The target is the antirestriction protein ArdA.

Target sequence: MISFPLRREHTFQYCLDYFRYFLPSSGNLTSNGEYMADIVRDSGHEWNDFFIFAASGTDDFAYSAFRSQIEAMANVDDGTFRYADNEREGNLYFLEQDGGVHSGEYAMEYFYNGLCWIWQ

Starting binder sequence: MIKIKDYKDNLVLMDTFIDDDGDEYLMMVVRKENGDLVILYIKLKDVETPEEFKKKLEELINEN

Backbone model:
């Protein structure tokens, strides 16, 4: 059976009205930061309505593409994404785990770290 | 009755995955009022519009 796959932008689109926090780990939706910013701008949400706590291992096969996406988002120059390690100053942060690979063990560590960061 | 917009600070979107049957899910964590963390899933083929998504999310949160 062939099903229509949902890409990460569909997840982001649907969820901006309901989720404040996003913990993406490894993966690449697009290298186009303006495309990601259009989703936020079209939603009517302000920069301080959400926070993206991204994480990836530096030895993950998806790392370079994911980092490029985060950098492209951070480089949108109209304030939609604001790179900072706290939600008072921004809404986008990328934590790189030196030596981390693409595995469930590392993903659980990223989820744990992100949850602790959100709800300290 | 919990209104989903008032719960936003307690909802975390983790990731998506595809199960063995090829069905795609959103995985999320909800922090309940008592402090408990609950992992919940929405099967994406069951929600095709933003309104269906909101309704399903509210059902899951109120049931758990």

Every structure described here is a computed model of the binder with its target, and every binding outcome is a prediction from those models, not a measurement.

Step 1 applies Leu13Val/Phe53Leu/Leu57Asp to the starting binder and is predicted to destabilize the complex greatly. All three original side chains lie against target Phe19, with binder Phe53 and Leu57 also meeting target Tyr18, and binder Leu13 reaching target Cys15 and Phe22. The variant has no reliable modeled position on the target. Shrinking two hydrophobic side chains and putting a charge beside them probably spoils this nonpolar cluster, though the effects cannot be separated. The starting binder remains the working design, the best so far, on which each new step is made.

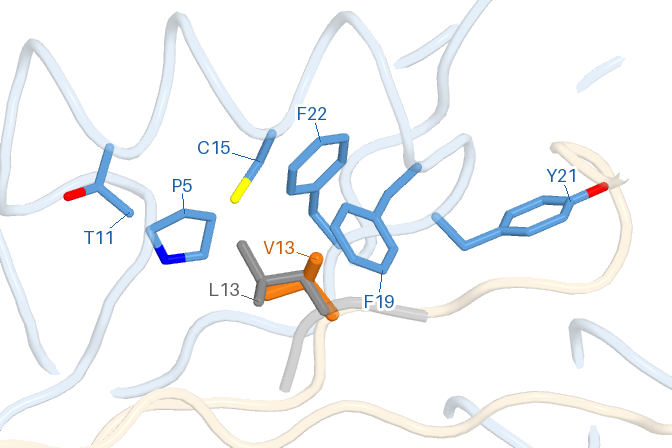
Binder Leu13Val near target Cys15, Phe19 and Phe22, with the old side chain in gray, the new one in orange and target residues in blue. These views use one predicted model apiece and draw its polar contacts as dashes; a bond that most other predictions lack is treated as absent in the text.

Step 2, Leu11Phe/Leu57Glu, is predicted to destabilize the complex. Binder Leu11, on the first strand, and Leu57, on the second helix, both rest against target Tyr18 and Phe19. The new contacts are unknown because the variant cannot be placed with confidence. The phenyl ring may crowd the site, or the glutamate may pay a price for shedding water beside aromatic rings. Both leucines stay.

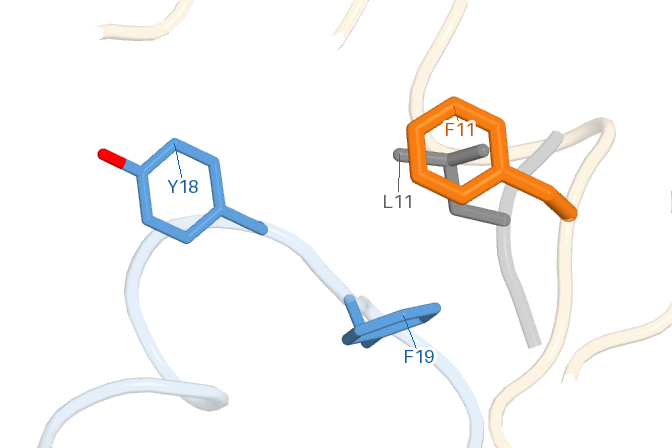
Binder Leu11Phe beside target Tyr18 and Phe19.

In step 3, Arg31Leu/Leu37Glu is predicted to make the complex less stable. Binder Arg31 and Leu37 reach target Trp119 from the second and third strands, and no trustworthy arrangement emerges once they are replaced. A tryptophan ring pairs well with both the flat, positive end of arginine and the hydrocarbon of leucine. The replacements remove the positive charge and add a negative one, which plausibly suits the ring less well. Neither is kept.

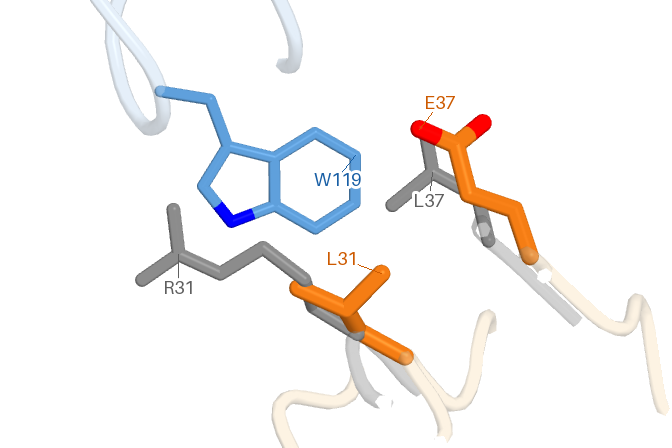
Binder Arg31Leu/Leu37Glu around target Trp119.

Step 4 introduces Asp9Glu/Met14Trp/Leu26Asp, and the prediction is a destabilized complex. In a binder loop, Asp9 forms a salt bridge with target Arg20; the longer Glu9 touches that arginine but loses the bridge. Binder Trp14 keeps the methionine's contact with target Phe111, while exchanging target Leu23 and Leu115 for Met108. Binder position 26 only grazes the target before and after. The lost ion pair and altered packing may both contribute, and the working design is unchanged.

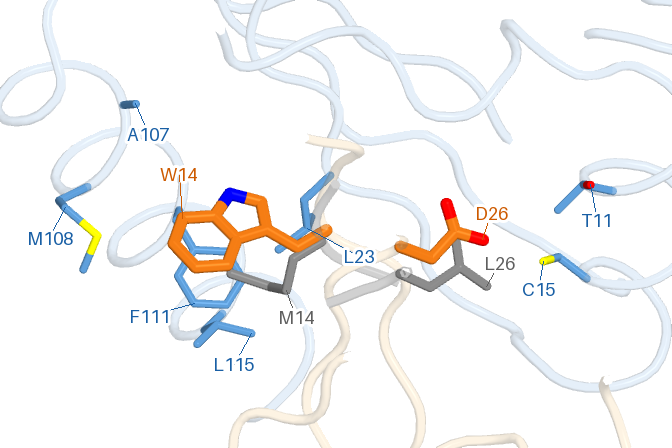
Binder Met14Trp/Leu26Asp with target Thr11, Leu23, Met108, Phe111 and Leu115.

Asp9Leu/Glu48Ile, step 5, is predicted to destabilize the complex severely. Binder Glu48 sits in a loop with no lasting target contact, whereas Asp9 has its salt bridge to target Arg20 and a backbone hydrogen bond to target Trp119. The variant yields no dependable bound structure. Since leucine cannot form an ion pair, position 9 is the likelier cause, although it is not changed alone. The pair is discarded.

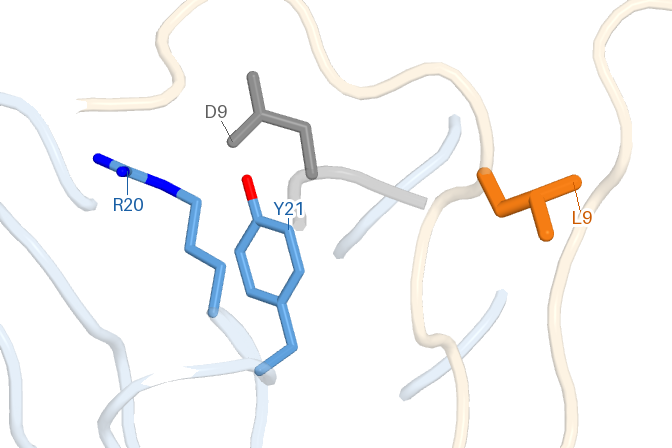
Binder Asp9Leu near target Arg20 and Tyr21, with the variant laid onto the earlier design's pose.

Step 6 makes the single replacement Val12Glu, which is predicted to destabilize the complex greatly. From the binder's first strand, Val12 points into a hydrophobic group of target residues: Tyr21, Leu23, Leu115, Ile118 and Trp119. With glutamate there, the binder finds no convincing placement. The likely reason is that a carboxylate would have to give up its water with no positive partner among these residues. The glutamate is dropped.

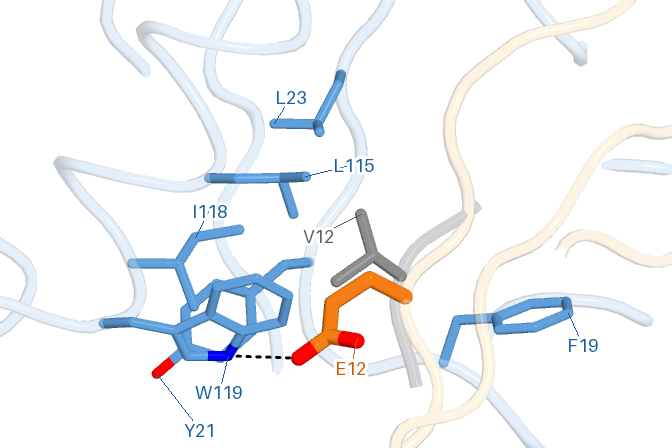
Binder Val12Glu among target Tyr21, Leu23, Leu115, Ile118 and Trp119.

For step 7, Leu11Glu/Val12Asn, a large destabilization is predicted. These neighbors on the binder strand serve different patches, Leu11 facing target Tyr18 and Phe19, and Val12 the group around target Trp119. No reliable model shows what the new side chains do, but making both polar presumably weakens hydrophobic packing on both faces of the strand. The working design stands.

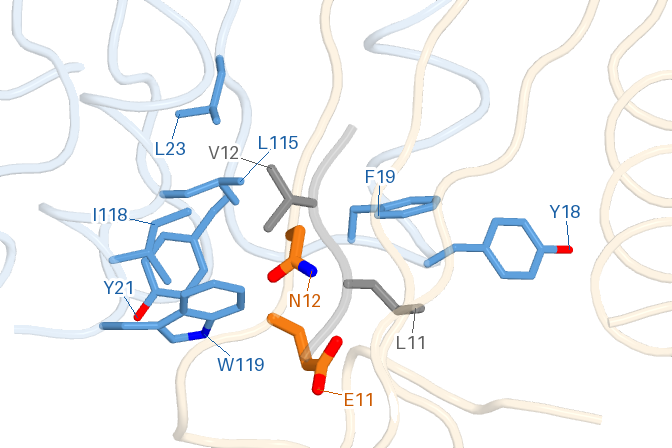
Binder Leu11Glu/Val12Asn with target Tyr18, Phe19, Tyr21 and Trp119.

Step 8, Val12Ala, is predicted to stabilize the complex. Alanine still touches target Tyr21 and Trp119 but no longer reaches target Leu23, Leu115 or Ile118. Meanwhile, the backbone of binder Leu11 gains hydrogen bonds to the backbone of target Arg20 and Tyr21. A reasonable inference is that the smaller nonpolar side chain lets the strand settle closer to the target loop, and that better backbone pairing outweighs the lost side-chain contact. Ala12 enters the working design.

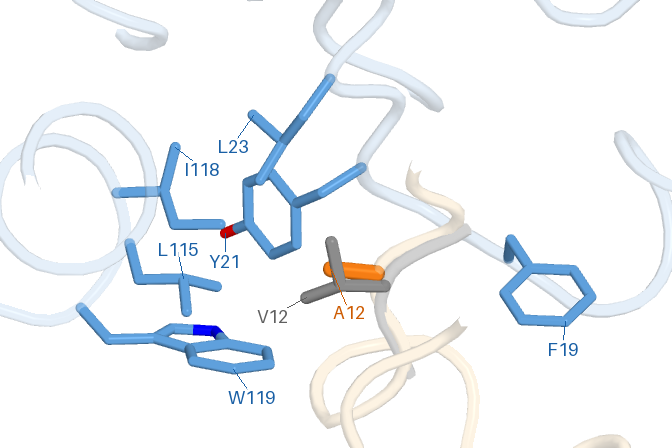
Binder Val12Ala among target Tyr21, Leu23, Leu115, Ile118 and Trp119.

Step 9 combines Arg31Met/Phe53Val/Lys54Arg and is predicted to destabilize the complex sharply. Binder Met31 still meets target Trp119, and binder Arg54 meets target Tyr18 as the lysine does. The visible loss is at binder position 53, where phenylalanine spans target Leu6, Tyr18 and Phe19 but valine reaches only Tyr18. That loss may explain the outcome, though removing the charge at position 31 could also matter. None is carried forward.

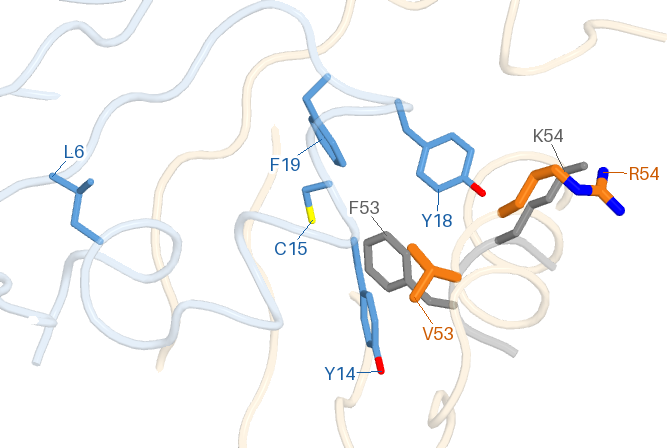
Binder Phe53Val/Lys54Arg beside target Leu6, Tyr18 and Phe19.

With Met14Leu/Met28Phe in step 10, the complex is predicted to gain stability. Binder Leu14 retains contact with target Leu23 and Phe111 while giving up target Leu115. On the second strand, binder Phe28 lies against target Phe19, just as methionine does. No new partner accounts for the gain. Both new side chains are less flexible than methionine and may cost less to hold in place, and Phe28 offers ring-to-ring packing. The two join the working design together, their separate contributions unknown.

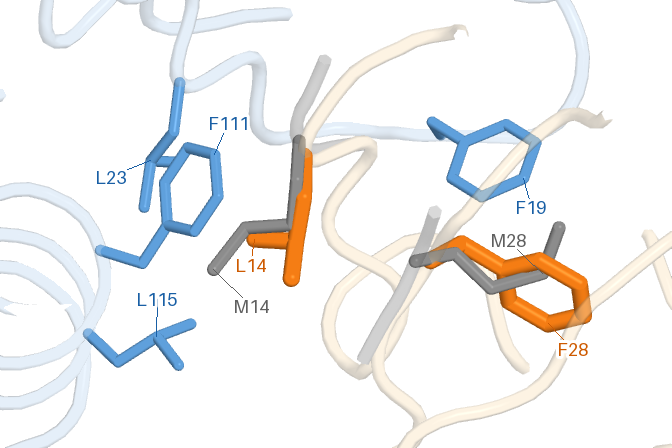
Binder Met14Leu/Met28Phe with target Phe19, Leu23, Phe111 and Leu115.

Step 11, Ile18Glu, leaves predicted stability essentially unchanged. Neither side chain at this first-strand position holds a consistent contact with the target, and a new hydrogen bond from binder Lys8 to target His45 brings no evident benefit. Compare position 12: a charge that is costly in a hydrophobic contact appears harmless outside one. The working design keeps Ile18.

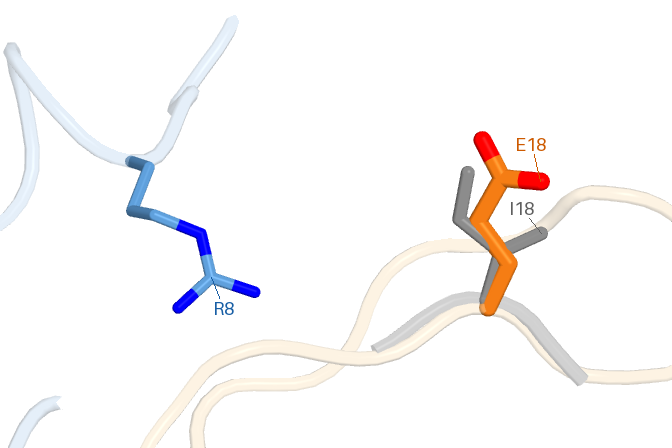
Binder Ile18Glu with target Arg8.

In step 12, Glu24Trp is predicted neither to stabilize nor to destabilize the complex appreciably. Binder Glu24, on the second strand, only brushes target Arg7 and Arg8, while tryptophan settles against Arg8. Packing a ring on arginine may simply make up for a lost charge attraction. An added contact need not be a net gain, and this one is not adopted.

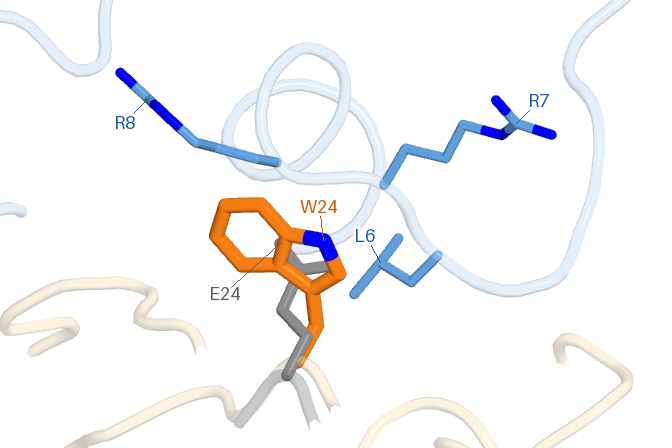
Binder Glu24Trp near target Leu6, Arg7 and Arg8.

Step 13 brings Glu24Val/Lys54Glu/Asn64Gln, a set predicted to stabilize the complex. Binder Val24 makes a nonpolar contact with target Leu6, binder Glu54 loses the lysine's contact with target Tyr18, and binder position 64 stays out of the interface. The binder also shifts, bringing its Leu26 against target Cys15 and Phe19 and its Leu44 against target Tyr14. Some packing is lost, including binder Met27 on target Phe111 and binder Leu57 on target Tyr18. The new hydrophobic contacts plausibly outweigh these losses, but no single replacement can take the credit. All three are carried forward.

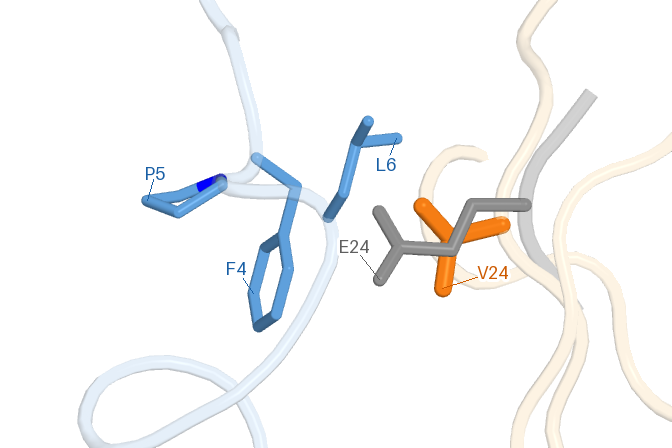
Binder Glu24Val near target Phe4, Pro5 and Leu6, with the old binder laid onto the new pose.

Step 14 is Arg31Glu, and it is predicted to destabilize the complex greatly. Glutamate still lies against target Trp119, but binder Leu11 loses its backbone hydrogen bond with target Tyr21. Because this replacement comes alone, it shows that merely touching the tryptophan is not enough. An electron-rich indole face attracts a cation, so reversing the charge may remove that attraction and unsettle the neighboring strand. Arg31 is retained.

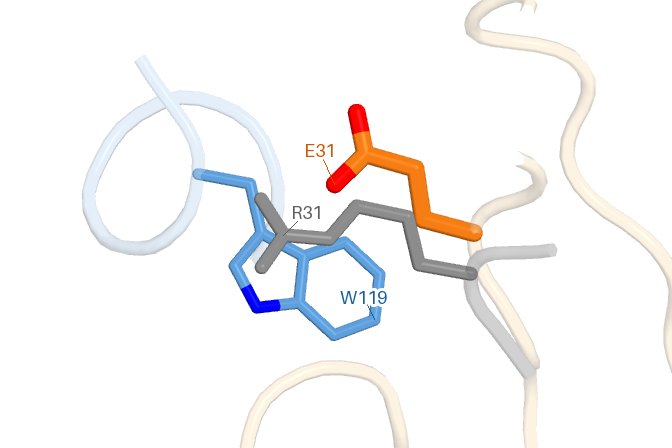
Binder Arg31Glu beside target Trp119.

Ala12Tyr/Arg31Val/Phe53Ile, in step 15, gives a complex predicted to be much less stable. In the working design, Ala12 and Arg31 contact target Trp119, and Phe53 contacts target Tyr18 and Phe19. The variant's position on the target is too uncertain to interpret. Tyrosine is probably too bulky for a site that prefers alanine to valine, but the loss of the arginine or the phenyl ring could matter as much. The set is rejected.

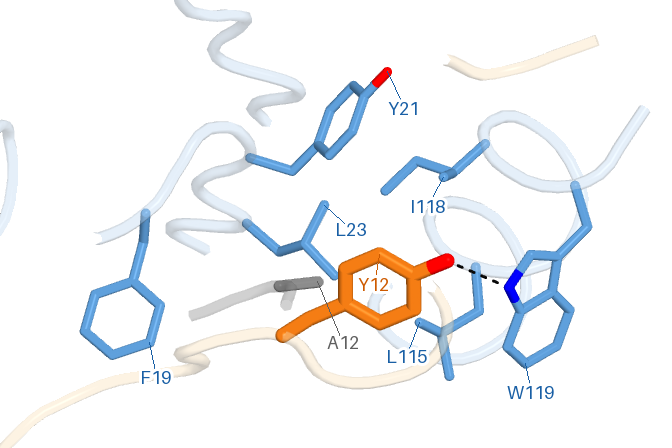
Binder Ala12Tyr among target Tyr21, Leu23, Leu115, Ile118 and Trp119.

Step 16, Asn10Phe, is predicted to destabilize the complex strongly. This binder loop position only skims target Trp119 with either side chain, and binder Lys8 gains a contact with target Asp17, so the contacts do not explain the result. Asparagine readily adopts turn conformations that phenylalanine disfavors, and it may be shaping the loop that leads into the first strand. Asn10 stays.

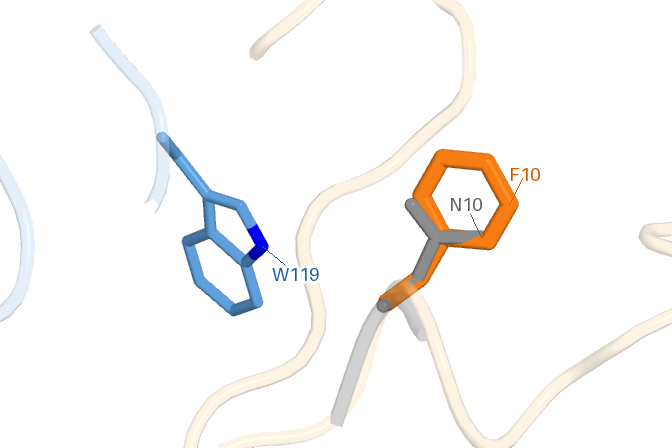
Binder Asn10Phe near target Trp119.

Step 17 makes Leu13Ile/Leu44Ile/Glu48Ala, with a predicted loss of stability. Binder Ile13 keeps the leucine's partners, and position 48 still has no regular contact. Binder Ile44, however, no longer rests on target Tyr14, and the backbone hydrogen bond from binder Val47 to that tyrosine disappears. Binder Leu26 also leaves target Cys15 and Phe19, and gains elsewhere evidently do not compensate. Isoleucine branches closer to the backbone than leucine, so shape may matter here even at equal size. The working design does not change.

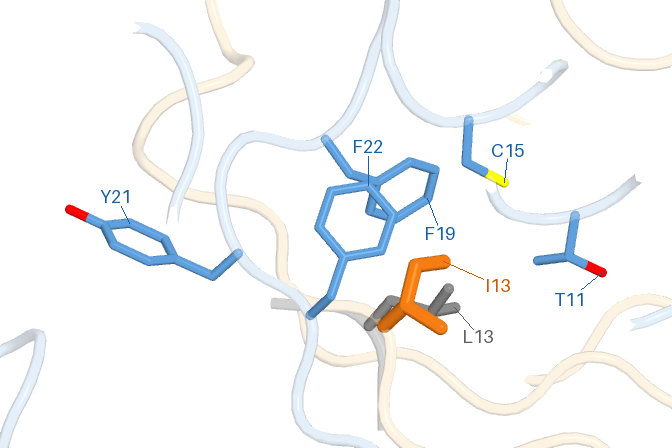
Binder Leu13Ile with target Cys15, Phe19, Tyr21 and Phe22.

In step 18, Leu13Phe is predicted to destabilize the complex. The backbone hydrogen bonds to target Tyr21 and Leu23 survive, as does packing with target Phe19 and Phe22, but the ring touches target Thr11 in place of Cys15. The binder moves, separating its Leu26 from target Cys15 and Phe19 and its Leu44 from target Tyr14. The larger side chain seems to be accommodated at the expense of nearby packing, and Leu13 is kept.

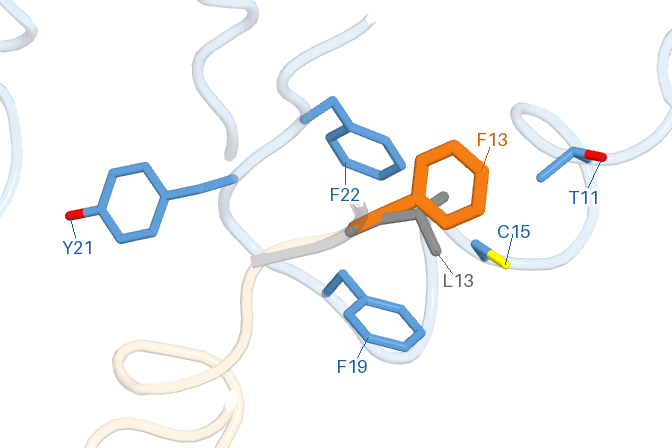
Binder Leu13Phe with target Thr11, Cys15, Phe19 and Phe22.

Step 19, Leu37Val/Phe53Leu, is predicted to destabilize the complex by a wide margin. Binder Val37 still reaches target Trp119. Binder Leu53, however, loses target Phe19 and makes only glancing contact with target Tyr14, Cys15 and Tyr18. The binder shifts, and its Leu26 and Leu44 lose their packing. The missing ring is the more apparent cause, although the shorter side chain at position 37 may contribute. Neither replacement is adopted.

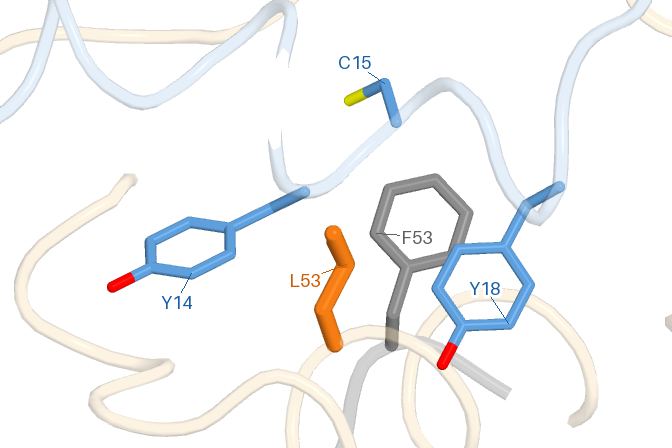
Binder Phe53Leu near target Tyr14, Cys15 and Tyr18, with the old binder laid onto the new pose.

The best design overall is the working design from step 13, carrying Val12Ala/Met14Leu/Glu24Val/Met28Phe/Lys54Glu/Asn64Gln. Its interface is modeled with confidence, and its complex is predicted to be far more stable than that of the starting binder.

Final binder sequence: MIKIKDYKDNLALLDTFIDDDGDVYLMFVVRKENGDLVILYIKLKDVETPEEFEKKLEELINEQ

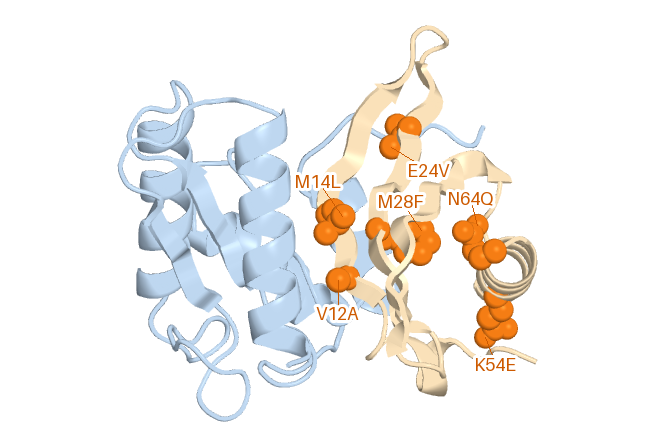
The whole final complex, with the target in pale blue, the binder in pale orange and side chains that differ from the start as orange spheres.

For ArdA, the predictions favor a binder strand whose backbone, at positions 11 and 13, pairs with the target loop at Tyr21 and Leu23. Between those binder positions, residue 12 is best small and nonpolar: alanine is preferred to valine, and glutamate is strongly disfavored. Binder position 13 favors leucine over the larger phenylalanine.

Around target Tyr18 and Phe19, the models favor a hydrophobic cover made of binder Leu11, Leu13, Leu26, Phe28 and Phe53. Every variant that trades Phe53 for an aliphatic residue fares much worse, though always alongside other replacements. Nonpolar packing extends outward through binder Leu14 on target Leu23 and Phe111, binder Val24 on target Leu6, and binder Leu44 on target Tyr14.

The favored polar residues are binder Arg31, which joins Ala12, Val29 and Leu37 around target Trp119; binder Asp9, paired with target Arg20; and binder Asn10, despite its slight contact. The predictions argue against acidic side chains on the aromatic and hydrophobic patches, and against extra bulk along the pairing strand. They show little gain from changing a position that lies outside the interface, such as binder residue 18.